# Side-chain swaps in a nanobody against an archaeal RNA-processing protein

## The starting design

The design is a 114-residue nanobody modelled against an RNA-processing protein, or possibly one domain of it, from a Micrarchaeota archaeon. All structures and binding outcomes here are computed predictions, and none comes from an experiment.

Target: MMEMIRIPEERVGELIGEEGKNKKRIEEHFDVKISVKDEGEVTIEGEGADAFFAKDVVHAIGRGFKMGEAVKLFKDNYLFHVIDLRDQFNTDNARKRMKGRVIGEKGKIKTEIEQSTDADLCIYGHTVAIIAPAEMMEFAKEAVFKILDGAPHTTVLNYLKKVRGVKLAIKLKG

Starting nanobody: QVQLQESGGGLVQAGGSLRLSCAASGSVSSSDFRGWYRQAPGKQREFVAISIIISTVEAGSVKGRFTISRDNAKNTVYLQMNSLEPEDTAVYYCNVITTEDMYWGQGTQVTVSA

Co-folded model of the target and the binder:
Amino acid sequence: MMEMIRIPEERVGELIGEEGKNKKRIEEHFDVKISVKDEGEVTIEGEGADAFFAKDVVHAIGRGFKMGEAVKLFKDNYLFHVIDLRDQFNTDNARKRMKGRVIGEKGKIKTEIEQSTDADLCIYGHTVAIIAPAEMMEFAKEAVFKILDGAPHTTVLNYLKKVRGVKLAIKLKG
Amino acid sequence: QVQLQESGGGLVQAGGSLRLSCAASGSVSSSDFRGWYRQAPGKQREFVAISIIISTVEAGSVKGRFTISRDNAKNTVYLQMNSLEPEDTAVYYCNVITTEDMYWGQGTQVTVSA
């Protein structure tokens, strides 16, 4: 089976890694073959599901994640999601403003979302991308969407306090 | 402050349905998380479904079979469980999460026989 994806040309270096180590690591984990052209066209050959899961890792790197973060997608219980800011915001200025709101002053809001949901967020180009545990992904998405819908940061922080409660409830032996 | 009372558990044959109810007494805000968790013998507690203001989240193992809903007028949350399997056998707990605290019901047993 063959999967294809294009990533930004400037992300090709991170996908390949020093002496090809990142690409090799993905290939060995999923039992796939990855071919990368300089312009960012990536071809992934492997058995159906393997090629599909490897494509998620490549996509995450293309959305700005470092390999160290993207390797979380090697685990069955981690998911990847991309929020395209162009879906809600038609101008460069609006998208820039929203990216700033997701990050928050000195990165405070991004950090709080990540810590409360065990997610990694990457704001890159026109997207906010999320890597998160399966049980936490929808909470991470909701935090980002609250910001995009104009919620005050205090509302988002209160929401995230309750999300920490969900993490606690899941981890407790009853 | 908040007390939770589950009802609707019991014994059911595989393929059957049950509806759990969780009535709250005390102050529960519409913004509080209302949800269901379950714990089978020898296993960790796992989430089943959580209702938040604008969305719900269901665990992958029950998605499409279980549905959470709220009735704010009755201060009650429901879990509709369809196509039950023996693996769904567990004590089911309702839960409220506020910014300050977490409240649990006493639990209700659901047993699904083959």

Residues are numbered sequentially along each chain, without an antibody numbering scheme.

The nanobody lies along the target helix that carries N158 to I170. Its CDR1 residue F33 rests against target F139, Y159, K162, V163 and V166, while S31 makes a backbone hydrogen bond to K162. From CDR3, I97, T99 and M102 follow the same helix, and from CDR2, I50 meets target V166 and V57 meets E138 and F139. The framework residues Y37, F47 and W104 cover target A169 and I170. Each mutant is built on, and compared with, the best design so far, called the incumbent.

## F33Y/I52A

The F33Y/I52A mutant ranks far lower than the starting design. It cannot be placed reliably on the target, so only the old contacts offer clues. Tyrosine adds a hydroxyl that may be hard to bury in the largely nonpolar site of F33, and alanine shortens a CDR2 residue that grazed target Y159.

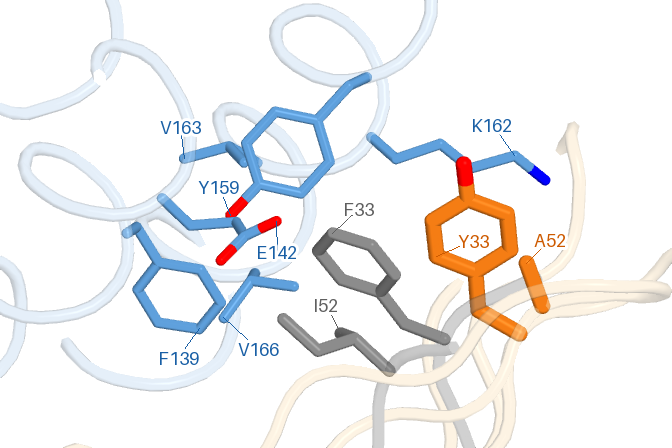
F33Y/I52A near target F139, Y159, K162 and V166, with old side chains gray, new ones orange and target residues blue. In every panel, a dashed line is a polar contact in that particular model; some don't hold up in repeat predictions, and the text doesn't count them.

## I52V/S55I/I97V

With I52V/S55I/I97V the design ranks lower. V52 reaches target F139, I55 leans on E142, and binder D32 gains a salt bridge to K162. The shorter V97, however, keeps K162 while losing G165 and V166, which may outweigh those gains.

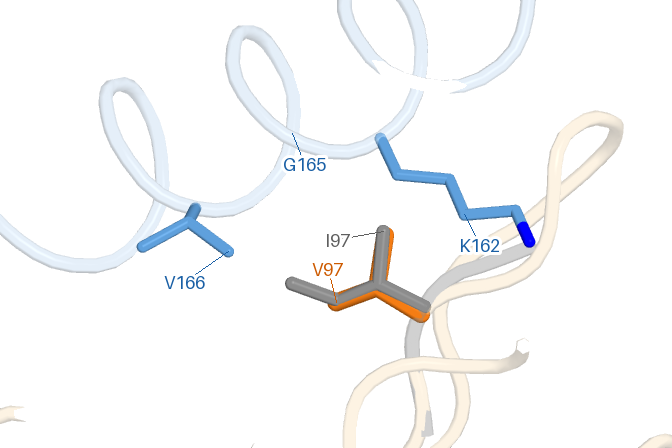
I97V beside target K162, G165 and V166.

## D32Y/T98S

D32Y/T98S ranks far lower. Both original residues only brushed target K162; S98 still does, while Y32 makes no lasting contact. Binder T99 gains target K161, but F33 loses F139. Removing an acid near a lysine may contribute, though these modest changes hardly explain so large a fall.

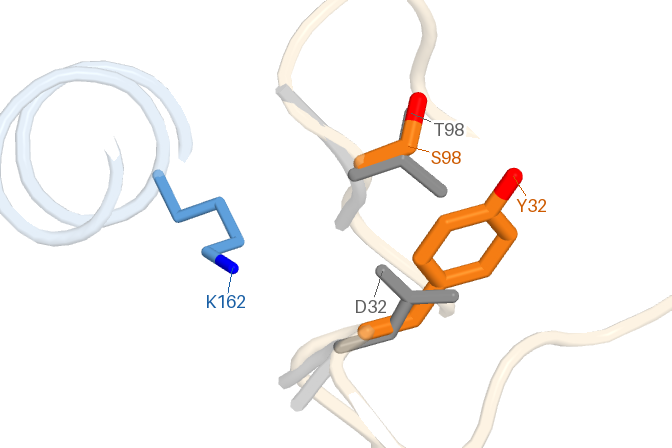
T98S and D32Y near target K162.

## S55L/I97F/M102E

A far lower rank follows S55L/I97F/M102E, and no dependable binding mode emerges. Phenylalanine may be too bulky where I97 lay against target G165 and V166. Glutamate also brings a charge to the nonpolar patch of G165, L168 and A169 that M102 covered.

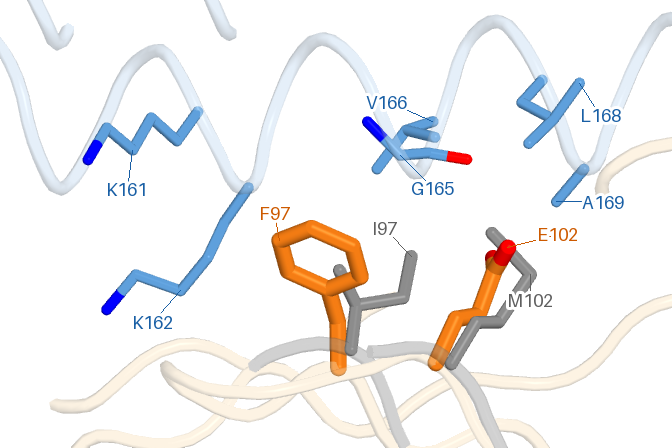
I97F and M102E, laid onto the earlier pose, by target G165, V166, L168 and A169.

## F33D/I97F/T99E

The F33D/I97F/T99E mutant also ranks far lower, with its placement uncertain. Aspartate replaces the ring of F33 with a small charged group, probably costly beside target V163 and V166. Any attraction between the new acids and the nearby target lysines appears insufficient to compensate.

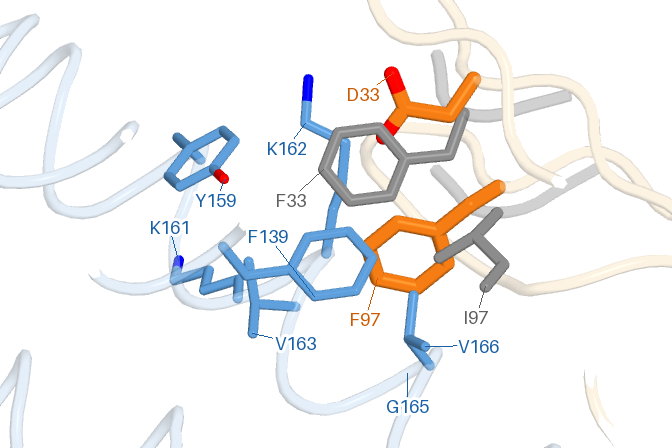
F33D and I97F, laid onto the earlier pose, near target F139, Y159, K162 and V166.

## S31R/I52V

S31R/I52V ranks far lower and yields no trustworthy complex. Arginine puts a long, positive side chain where S31 bonded to target K162, so repulsion or crowding is plausible, though the accompanying CDR2 swap cannot be excluded.

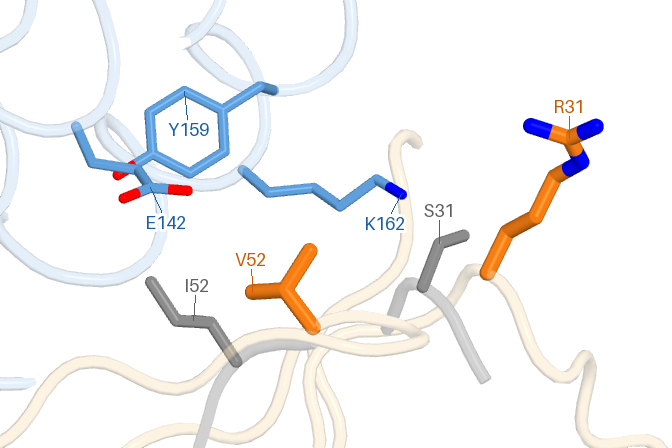
I52V and S31R near target E142, Y159 and K162.

## I97N/T99D/M102E

Together, I97N/T99D/M102E rank the design far lower, and its position on the target is unresolved. All the swaps make the CDR3 face more polar. From target N158 to A169, this face probably depends more on burying nonpolar surface than on complementing charge.

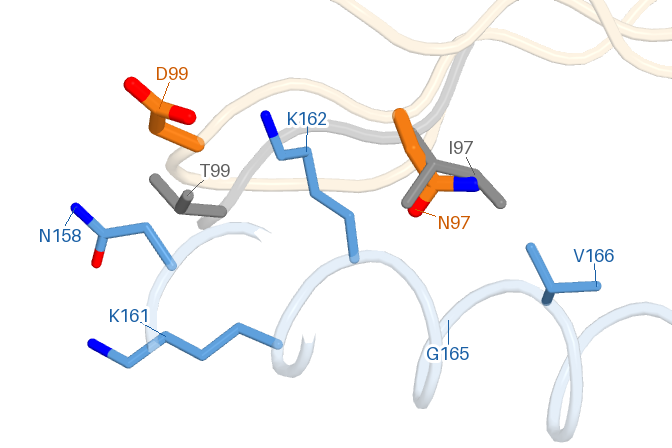
I97N and T99D, laid onto the earlier pose, along target N158, K161, K162 and V166.

## S31G/I54N/I97V

The S31G/I54N/I97V mutant ranks lower. Glycine preserves the backbone hydrogen bond to target K162, N54 skims E142, and binder D32 pairs with K162. Against this, V97 no longer reaches target G165 and framework W104 leaves A169, suggesting a looser fit along the helix.

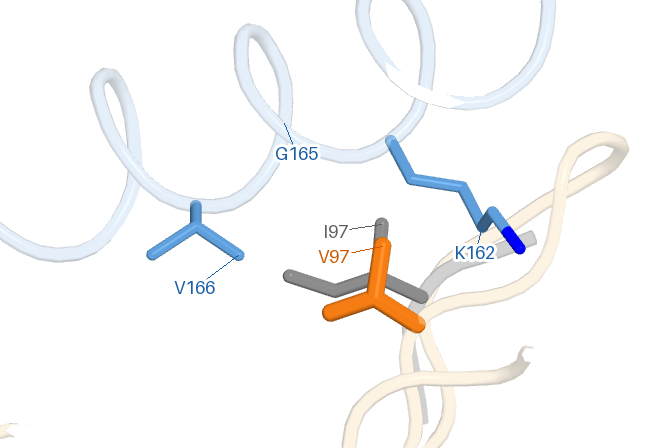
I97V against target K162, G165 and V166.

## S31R/F33Q/S55G

S31R/F33Q/S55G ranks far lower, with no reliable docking. Arginine again sits near target K162, and the polar, flexible glutamine is unlikely to fill the site as F33 does. Glycine removes a side chain that only grazed target E142.

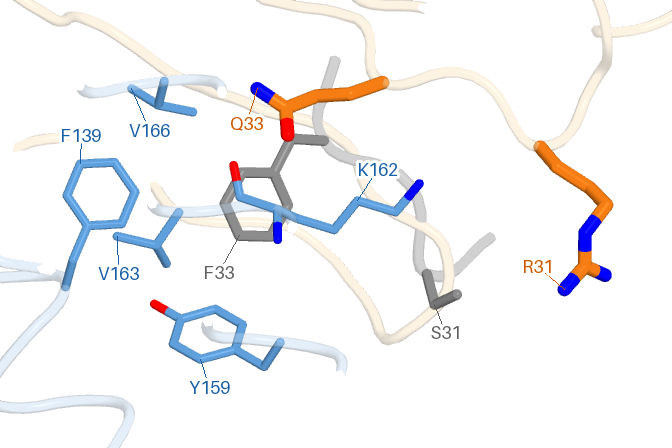
F33Q and S31R near target F139, Y159, K162 and V166.

## I53S/S55V

I53S/S55V ranks higher and becomes the incumbent. Valine turns the glancing contact of S55 into real packing with target E142, whose side chain has a nonpolar stem. Position 53 stays clear of the target, so serine may help by replacing an unused hydrophobic group. The two effects cannot be separated.

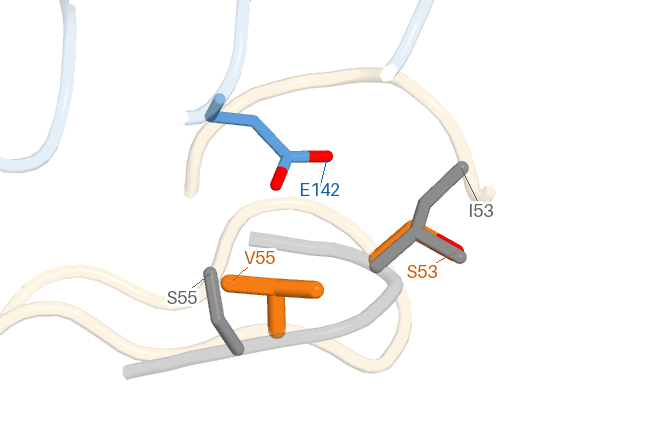
S55V and I53S near target E142.

## F33V/I97L

Against the new incumbent, F33V/I97L ranks far lower and cannot be positioned with confidence. Both swaps stay hydrophobic, which suggests that shape matters too. Valine lacks the reach of F33 toward target Y159 and V163, and leucine branches differently from isoleucine over G165 and V166.

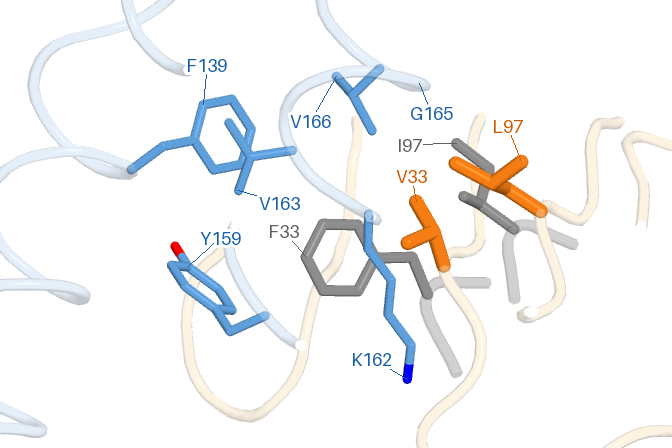
F33V and I97L near target Y159, K162, V163, G165 and V166.

## I52S/T98I/T99S

The rank is far lower for I52S/T98I/T99S, and the nanobody settles in a different position. S52 gives up target F139 and Y159, S99 gives up N158 and K162, and I98 has no lasting partner. Binder F33 trades target Y159 and V163 for G165, and S31 loses its bond to K162. New contacts from framework Y37 to target A169 and L172 apparently do not compensate.

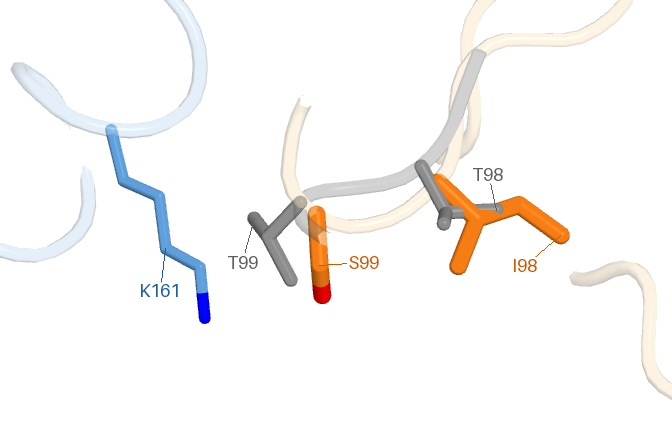
T99S and T98I near target K161, with the old binder laid onto the new pose.

## I54R/V55I/T99L

I54R/V55I/T99L ranks higher, and all three swaps carry forward. R54 forms a salt bridge with target D149 from a previously idle position, while I55 stays against E142. L99 keeps target N158 and K162 and adds K161, through both packing and a backbone hydrogen bond. Leucine plausibly suits the long hydrocarbon stems of these lysines. Binder S31 also gains a further hydrogen bond to K162.

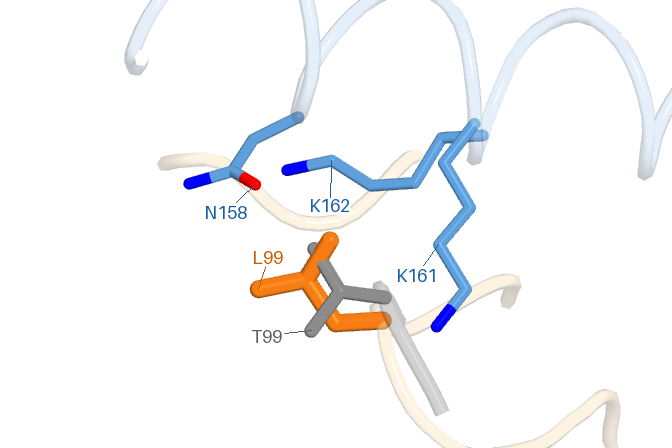
T99L among target N158, K161 and K162.

## S31D/I97N/L99D

S31D/I97N/L99D ranks far lower, leaving no convincing arrangement of the complex. The acids might be expected to attract target K161 and K162, but D99 removes the leucine that lay along them, and N97 puts an amide over G165 and V166. Lost nonpolar contact is the likely cost.

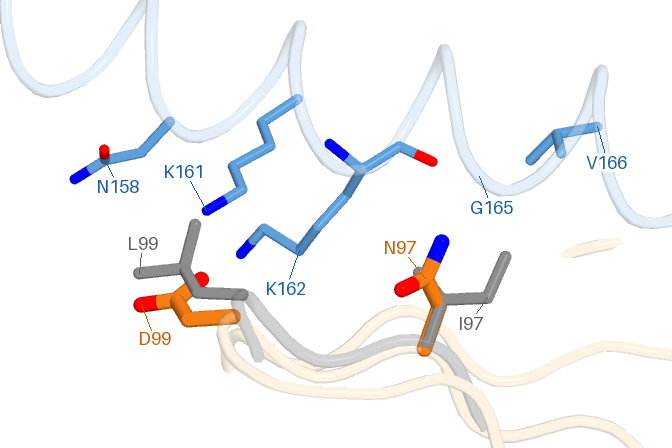
L99D and I97N, laid onto the earlier pose, by target N158, K161, K162 and V166.

## I52V/I97V/D101G

The I52V/I97V/D101G mutant ranks higher and takes over as incumbent. V52 keeps target F139 but releases Y159, and here V97 retains K162, G165 and V166. Binder D32 pairs with target K162, Y37 reaches I170 and Q44 reaches K173, although the salt bridge from R54 to D149 disappears.

Both valines appeared earlier in lower-ranking mutants, so their effect seems to depend on context. Position 101 does not engage the target, but glycine there may let CDR3 settle differently.

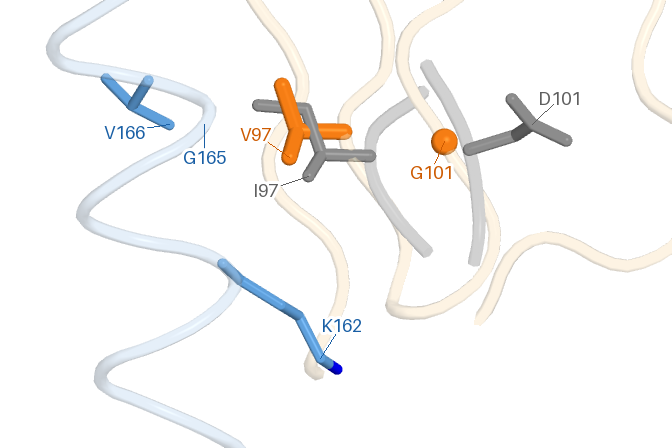
I97V and D101G near target K162, G165 and V166.

## S31D/S53G/V97N

With S31D/S53G/V97N the design ranks lower. N97 hydrogen-bonds to the backbone of target K162 but abandons G165 and V166, probably a poor exchange. D31 keeps only its backbone bond to K162, and G53 remains away from the target. Binder D32, F33 and Q44 also lose target K162, F139 and K173, respectively.

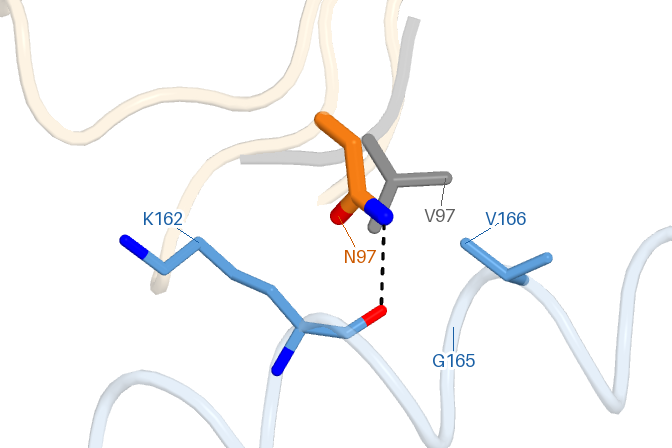
V97N beside target K162, G165 and V166.

## I50V/V52P/L99T

I50V/V52P/L99T ranks far lower. V50 exchanges target I170 for V166, and P52 still meets F139, though proline may strain CDR2. T99 bonds to K161 through the backbone but loses the packing that leucine made there. Binder V97 loses target V166, and R45 loses its backbone bond to K173, suggesting a widespread loosening.

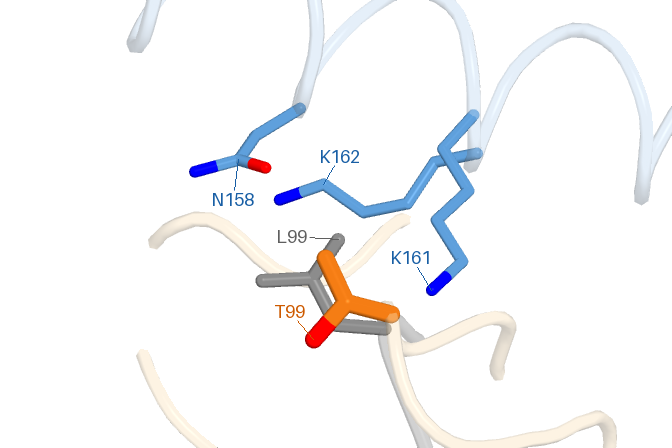
L99T by target N158, K161 and K162.

## The final design

The best design carries I52V/I53S/I54R/S55I/I97V/T99L/D101G. It ranks far higher than the start, and its interface is predicted with confidence.

Final nanobody: QVQLQESGGGLVQAGGSLRLSCAASGSVSSSDFRGWYRQAPGKQREFVAISVSRITVEAGSVKGRFTISRDNAKNTVYLQMNSLEPEDTAVYYCNVVTLEGMYWGQGTQVTVSA

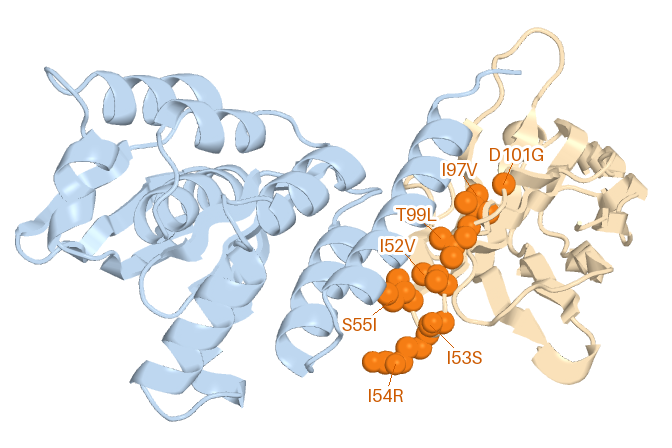
The final complex, with the target pale blue, the nanobody pale orange and side chains that differ from the start as orange spheres.

## What the target wants

The predictions favor a fitted, mostly nonpolar surface along the target helix from N158 to I170. Binder F33 sits at its centre, with valine or isoleucine at 97 over target G165 and V166, L99 along K161 and K162, and M102 over L168 and A169. Branched hydrophobic residues at binder positions 50, 52, 55 and 57 cover target F139 and its surroundings, while framework Y37, F47 and W104 cover A169 and I170. The favored polar contacts lie at the edges, where binder S31 and D32 engage target K162 and the backbone of R45 bonds to K173.

The predictions disfavor replacing F33, putting phenylalanine, leucine or asparagine at 97, placing acids at 99 or 102, and introducing arginine at 31. Because every swap came with others, these preferences are inferred from combinations. Overall, the modelled site appears to reward close nonpolar packing more than added negative charge, even beside its lysines.